Researcher: The target is a type II toxin-antitoxin system RelE/ParE family toxin from Anaerolineae.
Target sequence: MTTKVNVPPPFLSKLKRLERKYQAVSTEVDNLIARLESDERPGDKIPSVGYDVYKVRLKNPSAGKGKSGGFRVIYYIQLADQVILLTIYSKSQQSDISAEQLRRIIEEYIPPDASE
Starting nanobody sequence, numbered straight along the chain: DVQLVESGGGLVQAGGSLRVSCAASGRTFSLKLMGWFRQAPGKEREFVAAINLKGGSTYYADSVKGRFTISRDSAKNTVYLQMNSLKPEDTAVYYCAATNNNFFRLVGLTPLYDYWGQGTQVTVSS

Predicted starting complex, target first:
């Protein structure tokens, strides 16, 4: 089974902004997408969202070891073979995203007709 | 700020060849990907080909693999699309696109590209 990975415009916008500051993010996200397409589900499930959502940590080789670094990607398993990349951030720029914020993001991707 | 200008479109018989060009001007030093999309009447814009301006790697839609070749002339900041074995289904407006981002698994996504040309019409007669 090959998983389809959906990259919505809001995720892509954040990704492009991060790449301008941290060039290595492109390779790390490409690797993550390849793993997801190969049916891997890296990272840890986020509790209390009400949806099957994972947080995965990606390296930031451009940051030194003594600096807070790395990227966080949040993705949603919409179907067994379909994943949506929800958001990405640098840990140095942002604390954890709340379950409520994640729920709101996911509900913007569920079509009103399908969710009724 | 980057400006993209396409040229070389026209009318060609099925089975024929045509080469379209895209000249980039402005702040081109930071560009990492350039590519081509096309849009037929009543259809959504679709990916055709892209080239990584740093490493030269090329990417193609399945529908054009083996028939189309993307290339570049870095001295002129120009990207070319050589289209061979043209079919009526290749009829479309061909748009040049460029971005400062290099996400090779995402080259087919329209929102990746920050800069767009005005398009050049390619018409393949049967």
């Amino acid at each position: 089974m090959t998983t389809k990975v959906n990259v919505p415009p809001p995720f892509l916008s954040k990704l492009k902004r991060l790449e301008r500051k941290y060039q290595a993010v492109s390779t790390e996200v490409d690797n993550l997408i390849a793993r997801l397409e190969s049916d891997e589900r890296p990272g840890d499930k986020i509790p209390s969202v009400g949806y099957d959502v994972y947080k995965v940590r990606l390296k930031n080789p451009s940051a030194g070891k003594g600096k807070s670094g790395g990227f966080r990607v949040i993705y949603y398993i919409q179907l067994a073979d379909q994943v949506i990349l929800l958001t990405i951030y640098s840990k140095s720029q942002q604390s954890d995203i709340s379950a409520e914020q994640l729920r709101r993001i996911i509900e913007e991707y569920i079509p009103p007709d399908a969710s009724e | 700020d980057v400006q993209l200008v396409e040229s070389g479109g026209g009318l060609v018989q099925a089975g024929g060849s045509l080469r379209v060009s895209c000249a980039a001007s402005g702040r081109t030093f930071s560009l990492k990907l350039m590519g081509w999309f096309r849009q037929a009447p009543g259809k959504e814009r679709e990916f055709v080909a892209a080239i990584n301006l740093k490493g030269g790697s090329t990417y193609y839609a399945d529908s054009v693999k083996g028939r189309f070749t993307i290339s570049r002339d870095s001295a002129k900041n120009t990207v070319y699309l050589q289209m061979n074995s043209l079919k009526p289904e290749d009829t479309a407006v061909y748009y040049c696109a460029a971005t400062n981002n290099n996400f090779f698994r995402l080259v087919g996504l329209t929102p990746l590209y920050d800069y767009w040309g005005q398009g050049t019409q390619v018409t393949v007669s049967s």
No binding has been measured here; the structures and every effect described are computed predictions.

Does P111I make this nanobody a better binder?

Modeller: No, a worse one is predicted. P111 sits in CDR3, where it packs against the target's L12 while its backbone hydrogen-bonds to the target's K16. The model can't place I111 reliably, so the fate of those contacts is unclear. Isoleucine is bulkier than proline, and that extra size may be poorly tolerated here. The starting design remains the current lead.

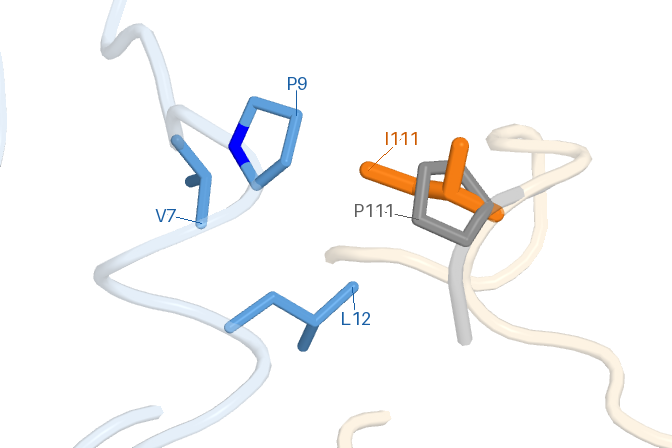
P111I near the target's V7, P9 and L12, with the old side chain in gray, the new one in orange and the target's residues in blue. Each close-up shows one of several predicted models, with close polar atoms joined by dashes; the text goes by what most predictions agree on, which may be fewer bonds.

Researcher: Tighter or looser binding after L112T, next door in CDR3?

Modeller: Looser, according to the predictions. L112 lies against the target's L12, and its backbone hydrogen-bonds to K16. The pose of T112 is uncertain. Threonine is smaller and more polar than leucine, so it probably offers L12 a poorer greasy partner. The mutation is dropped.

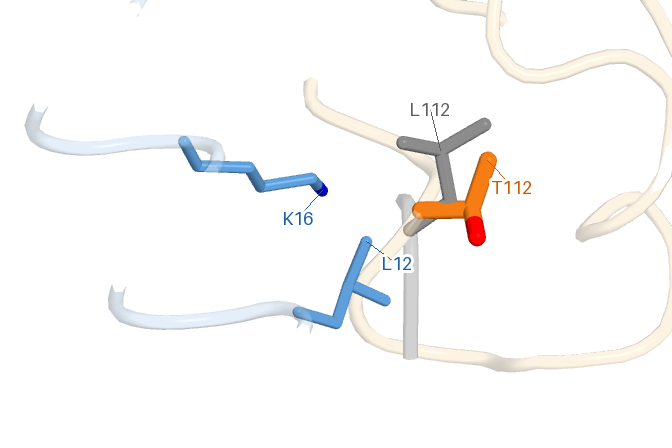
L112T beside the target's L12 and K16.

Researcher: The next mutant carries two CDR3 mutations, F103Y and L109F. Do they make the nanobody–target association less stable?

Modeller: Yes, the association is predicted to become less stable. In the current lead, F103 packs on the target's L15, K16, E19 and S26, and L109 packs on V7. Neither new side chain is placed with confidence. Tyrosine adds a polar hydroxyl and phenylalanine adds bulk, but the pair was made together, so neither can be singled out. Both are dropped.

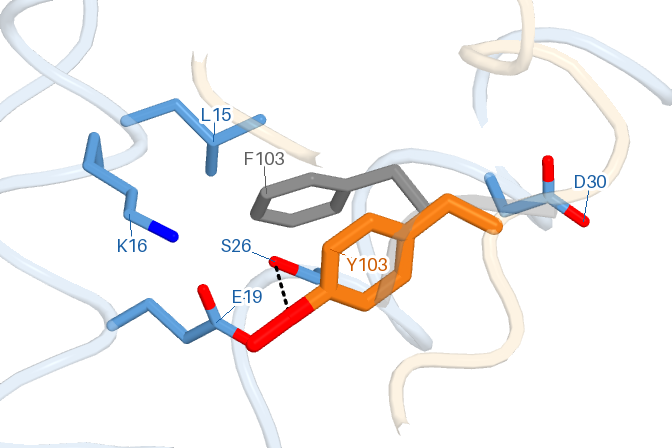
F103Y, from the F103Y and L109F mutant, near the target's L15, K16, E19, S26 and D30.

Researcher: Back to position 111. Tell me plainly whether P111G helps or harms binding.

Modeller: It helps, by prediction. G111 gives up the packing on the target's L12 but keeps the backbone hydrogen bond to K16. The contacts alone don't explain a gain. Set beside P111I, though, the result suggests that a small residue suits this spot. P111G is carried forward into the current lead.

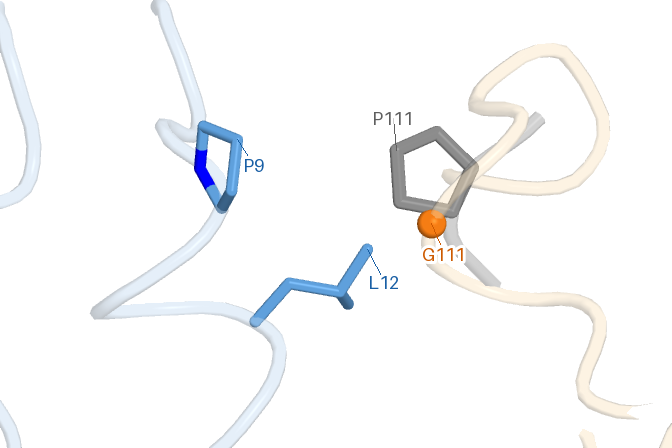
P111G near the target's P9 and L12.

Researcher: What happens to binding in the mutant with L112F and D114Q, both in CDR3?

Modeller: It likely goes down, and by a lot. In the current lead, the backbone of L112 hydrogen-bonds to the target's K16, and the side chain of D114 forms a salt bridge with the same lysine. Glutamine has no charge, so it can't keep that salt bridge, while phenylalanine is larger than leucine. The new residues have no dependable pose, and the mutant can't say which mutation does the damage. Neither is kept.

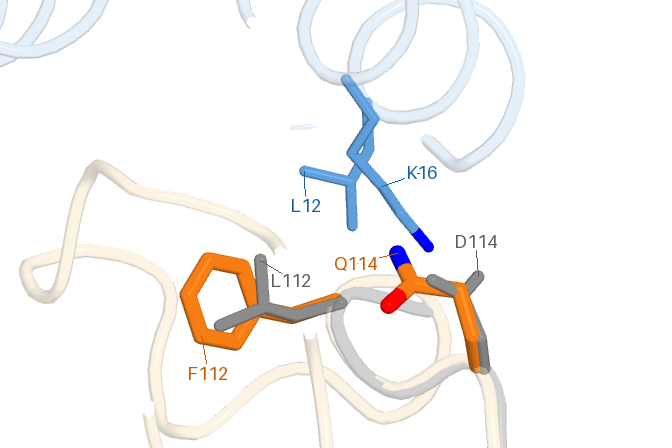
L112F and D114Q, laid onto the earlier design's pose, near the target's L12 and K16.

Researcher: Do F104Y and R105P, two neighbouring CDR3 mutations, make it a better binder?

Modeller: No, a much worse one is predicted. F104 packs on the target's D30. R105 does more: it packs on D30, I33 and A34 and forms a salt bridge with E37. The model is unsure where either replacement goes, but proline has no charge to offer E37, which may account for part of the loss. The share due to F104Y is unknown. The current lead stands.

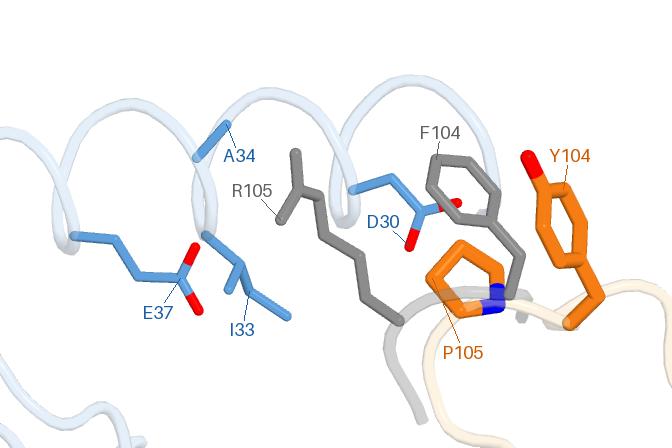
F104Y and R105P, laid onto the earlier design's pose, near the target's D30, I33, A34 and E37.

Researcher: Tighter or looser binding after R105K together with L106I?

Modeller: Neither, really; the predictions put it level with the current lead. K105 still packs on the target's D30, I33 and A34, still bridges to E37, and gains a backbone hydrogen bond to D30. L106 packs on V7, whereas I106 makes only light contact with V7, L12, L15 and I33. Both swaps preserve the chemistry, charged for charged and greasy for greasy, which probably explains the small effect. They aren't carried forward.

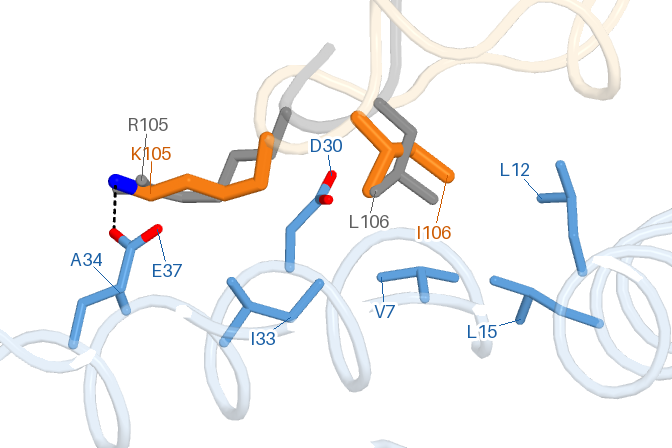
R105K and L106I near the target's V7, L12, L15, D30, I33, A34 and E37.

Researcher: Does F103L make the association less stable?

Modeller: No, stability is predicted to be about the same. L103 packs on the target's L15, E19 and S26, just as F103 does. Elsewhere, the side chain of the nanobody's N101 now hydrogen-bonds to the backbone of K16, and L112 packs on K16. It seems that a greasy side chain matters more here than an aromatic ring. F103 stays in the current lead.

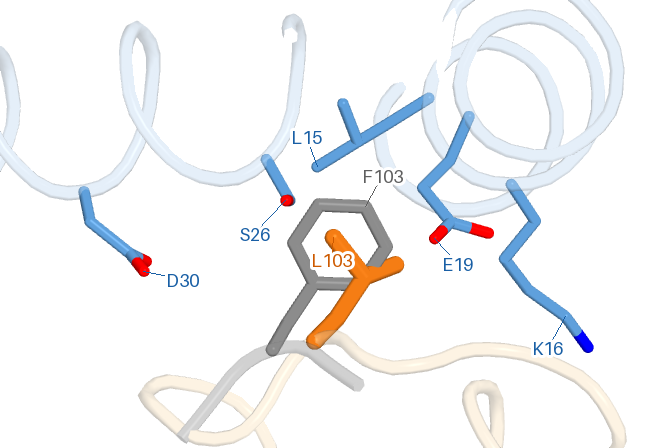
F103L near the target's L15, K16, E19, S26 and D30.

Researcher: G108 is also in CDR3. Tell me plainly whether G108Y helps or harms binding.

Modeller: It helps, by prediction. G108 has no lasting contact with the target, and Y108 only grazes V5. So slight a touch doesn't really explain the improvement, and the cause stays open. G108Y joins P111G in the current lead.

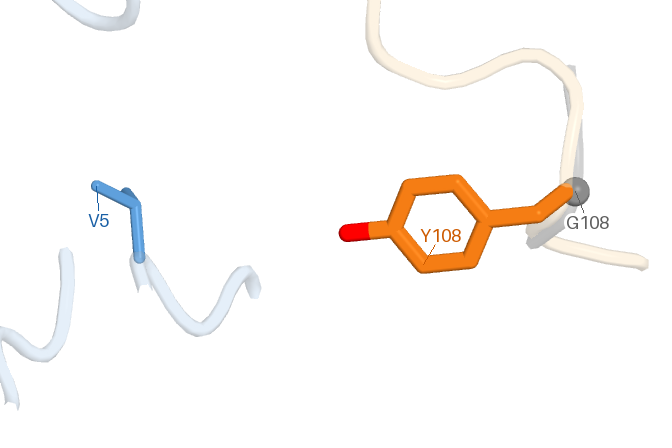
G108Y near the target's V5.

Researcher: What happens to binding in the F104K mutant?

Modeller: It likely goes up. F104 hydrogen-bonds to the target's D30 through its backbone. K104 keeps that bond and also packs on D30, while the neighbouring R105 gains a backbone hydrogen bond to D30 as well. A positive lysine beside a negative aspartate is a plausible reason for the gain. F104K is carried forward.

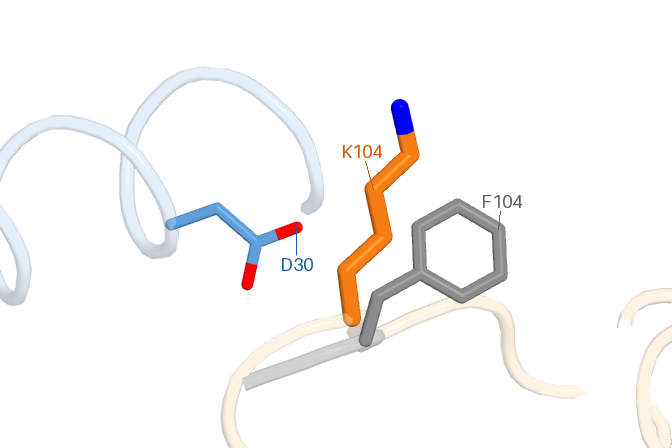
F104K beside the target's D30.

Researcher: The next mutant pairs F29S in CDR1 with N101S in CDR3. Does it make a better binder?

Modeller: Yes, a better one is predicted. Position 29 has no steady contact with the target before or after. N101 packs on the target's K16 and E19 and hydrogen-bonds to E19; S101 loses the packing but keeps the hydrogen bond. The nanobody's F103 also gains packing on V29. The contacts don't settle which mutation brings the benefit, so both go into the current lead together.

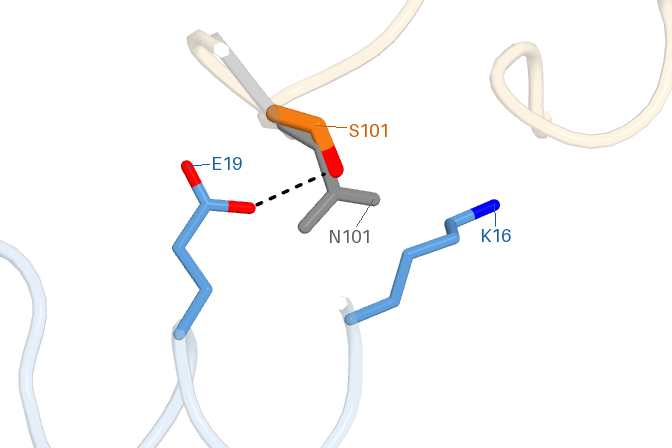
N101S, from the F29S and N101S mutant, near the target's K16 and E19.

Researcher: Tighter or looser binding after D114S?

Modeller: Neither, really, by prediction. D114 forms a salt bridge with the target's K16, whereas uncharged S114 makes only slight contact with it. Losing the charge pair costs little here, so that salt bridge is probably not a mainstay of the interface. The current lead keeps D114.

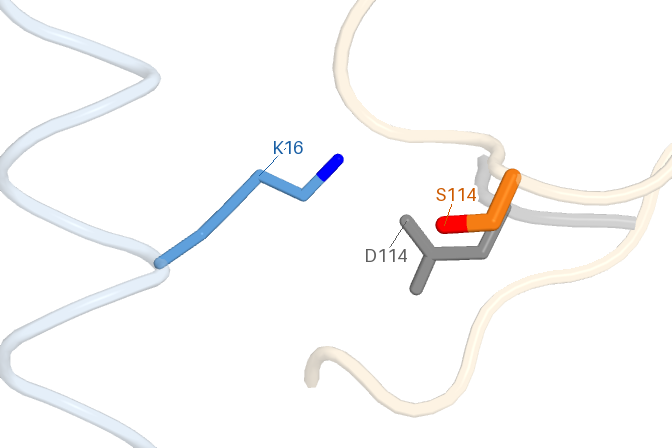
D114S beside the target's K16.

Researcher: Do L112A and Y113K, made together in CDR3, make the association less stable?

Modeller: Yes, much less stable, the predictions say. The backbone of L112 hydrogen-bonds to the target's K16, and Y113 touches that lysine lightly. The new side chains can't be placed with confidence. Lysine at 113 would bring a positive charge towards positive K16, which may hurt, but alanine's smaller side chain could matter too. Both are dropped.

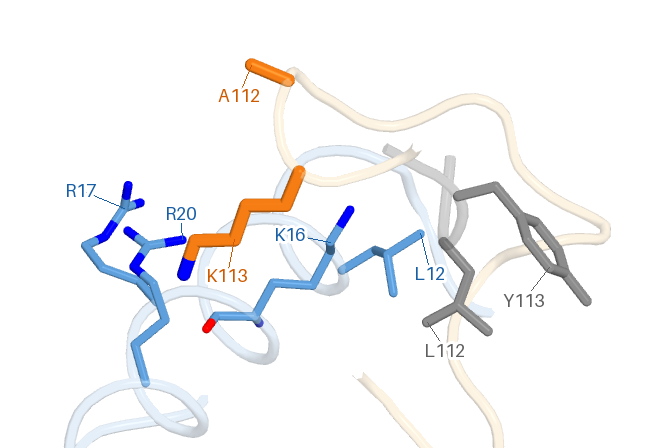
L112A and Y113K, laid onto the earlier design's pose, near the target's L12, K16, R17 and R20.

Researcher: Tell me plainly whether N102K, in CDR3, helps or harms binding.

Modeller: Neither, really, as far as the predictions show. N102 hydrogen-bonds to the target's E19 through its backbone, and K102 does the same. Since the side chain isn't what makes the bond, changing it probably matters little. N102 stays.

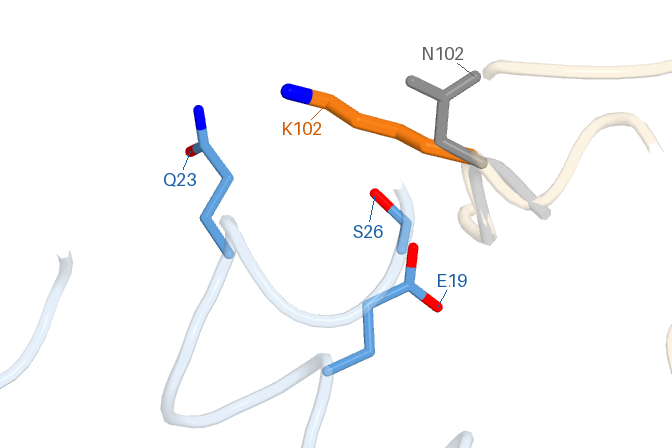
N102K near the target's E19, Q23 and S26.

Researcher: What happens to binding in the S101E mutant?

Modeller: It likely goes down. S101 hydrogen-bonds to the target's E19. E101 instead packs on K16 and forms a salt bridge with R20, and the nanobody's K32 picks up a salt bridge with E19. Against that, N102 loses its backbone hydrogen bond to E19, and F103 loses its packing on V29. Placing one negative charge close to another, E101 by E19, probably outweighs the gains. S101 stays.

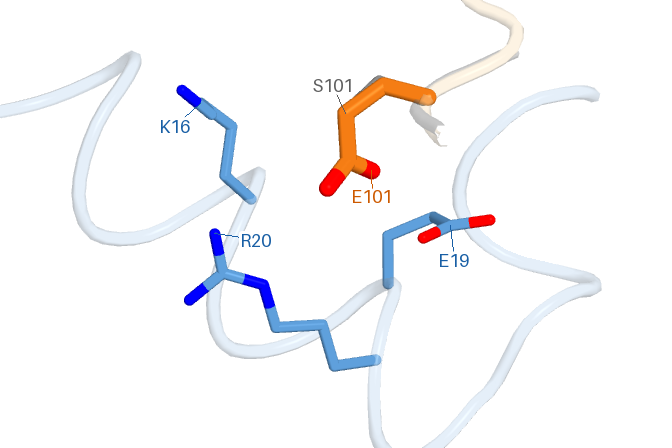
S101E near the target's K16, E19 and R20.

Researcher: Does F103S make it a better binder?

Modeller: No, a worse one is predicted. F103 packs on the target's L15, E19, V25, S26 and V29. S103 gives up all of that for a hydrogen bond to D30. A small polar side chain probably can't replace the greasy surface that phenylalanine provides, and leucine largely did. F103 remains.

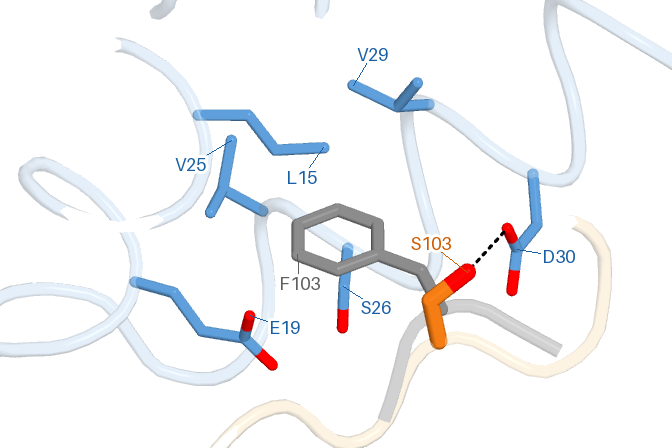
F103S near the target's L15, E19, V25, S26, V29 and D30.

Researcher: Tighter or looser binding after R105T and L112D together?

Modeller: Far looser, by prediction. R105 packs on the target's D30, I33 and A34, bridges to E37, and hydrogen-bonds to D30 through its backbone; L112 contributes its backbone bond to K16. Neither replacement has a trustworthy pose. Threonine can't supply the positive charge that E37 pairs with, a likely part of the loss, though L112D may share the blame. Both are dropped.

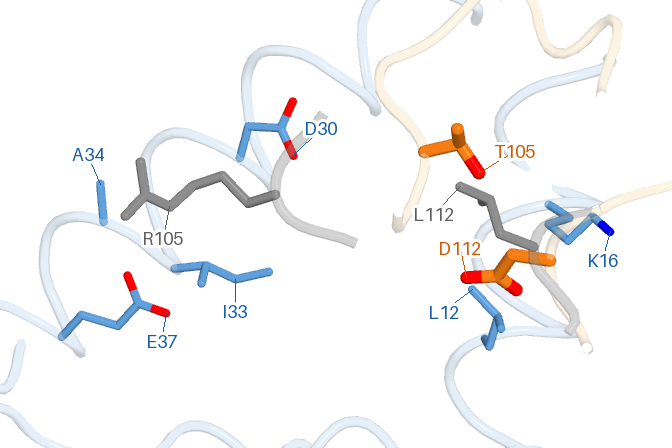
R105T and L112D, laid onto the earlier design's pose, near the target's L12, K16, D30, I33, A34 and E37.

Researcher: Do F103Y and R105Q, as a pair, make the association less stable?

Modeller: Yes, it is predicted to become less stable. Y103 keeps all of F103's packing, and its side chain adds a hydrogen bond to the backbone of the target's L15. Q105 keeps the backbone bond to D30 and the packing on D30 and I33, but loses A34 and the salt bridge with E37. The missing charge at 105 is the likelier cause, though the pair doesn't prove it. The current lead is unchanged.

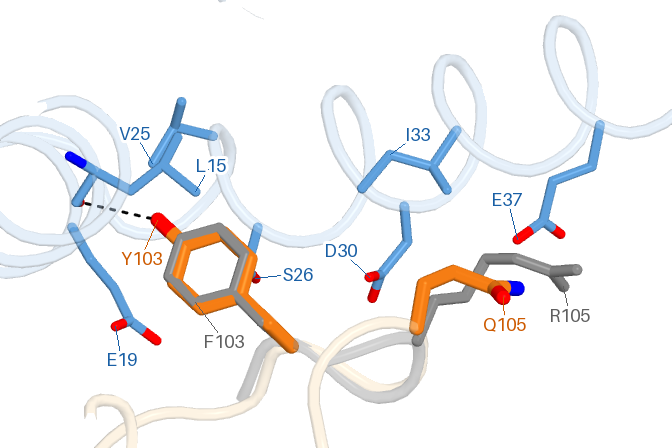
F103Y and R105Q near the target's L15, E19, V25, S26, D30, I33 and E37.

Researcher: So which design finishes best, and what does it carry?

Modeller: The current lead does, with F29S, N101S, F104K, G108Y and P111G. It is predicted to bind far better than the starting design.
Final nanobody sequence: DVQLVESGGGLVQAGGSLRVSCAASGRTSSLKLMGWFRQAPGKEREFVAAINLKGGSTYYADSVKGRFTISRDSAKNTVYLQMNSLKPEDTAVYYCAATNSNFKRLVYLTGLYDYWGQGTQVTVSS

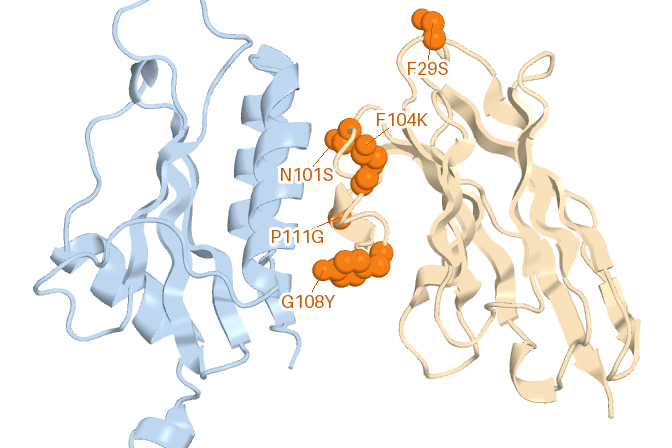
The whole final complex, with the target in pale blue, the nanobody in pale orange and the side chains that differ from the start as orange spheres.

Researcher: What does this target want from a binder?

Modeller: The predictions favor a CDR3 that combines greasy and positive side chains. Position 103 wants a greasy one, phenylalanine or leucine, against L15, E19 and S26; serine is disfavored, and tyrosine was tried only alongside other mutations. Position 105 wants a positive charge for E37. Arginine serves, and lysine held level when paired with L106I, while every mutant with an uncharged residue there fared worse, always with a second mutation present. Lysine suits 104, beside D30.

At 101, a small polar residue that reaches E19 looks suitable, though serine arrived with F29S; a negative charge is best avoided. Position 111 favors glycine over proline, and proline over isoleucine. Leucine is the safest choice at 112: threonine alone was worse, and the other replacements came in pairs that did badly. Leucines at 106 and 109 give V7 greasy contact, but no mutation tested either one alone.

Positions 102 and 114 look more forgiving, as N102K and D114S changed little. Tyrosine is favored at 108, for reasons the contacts leave unclear.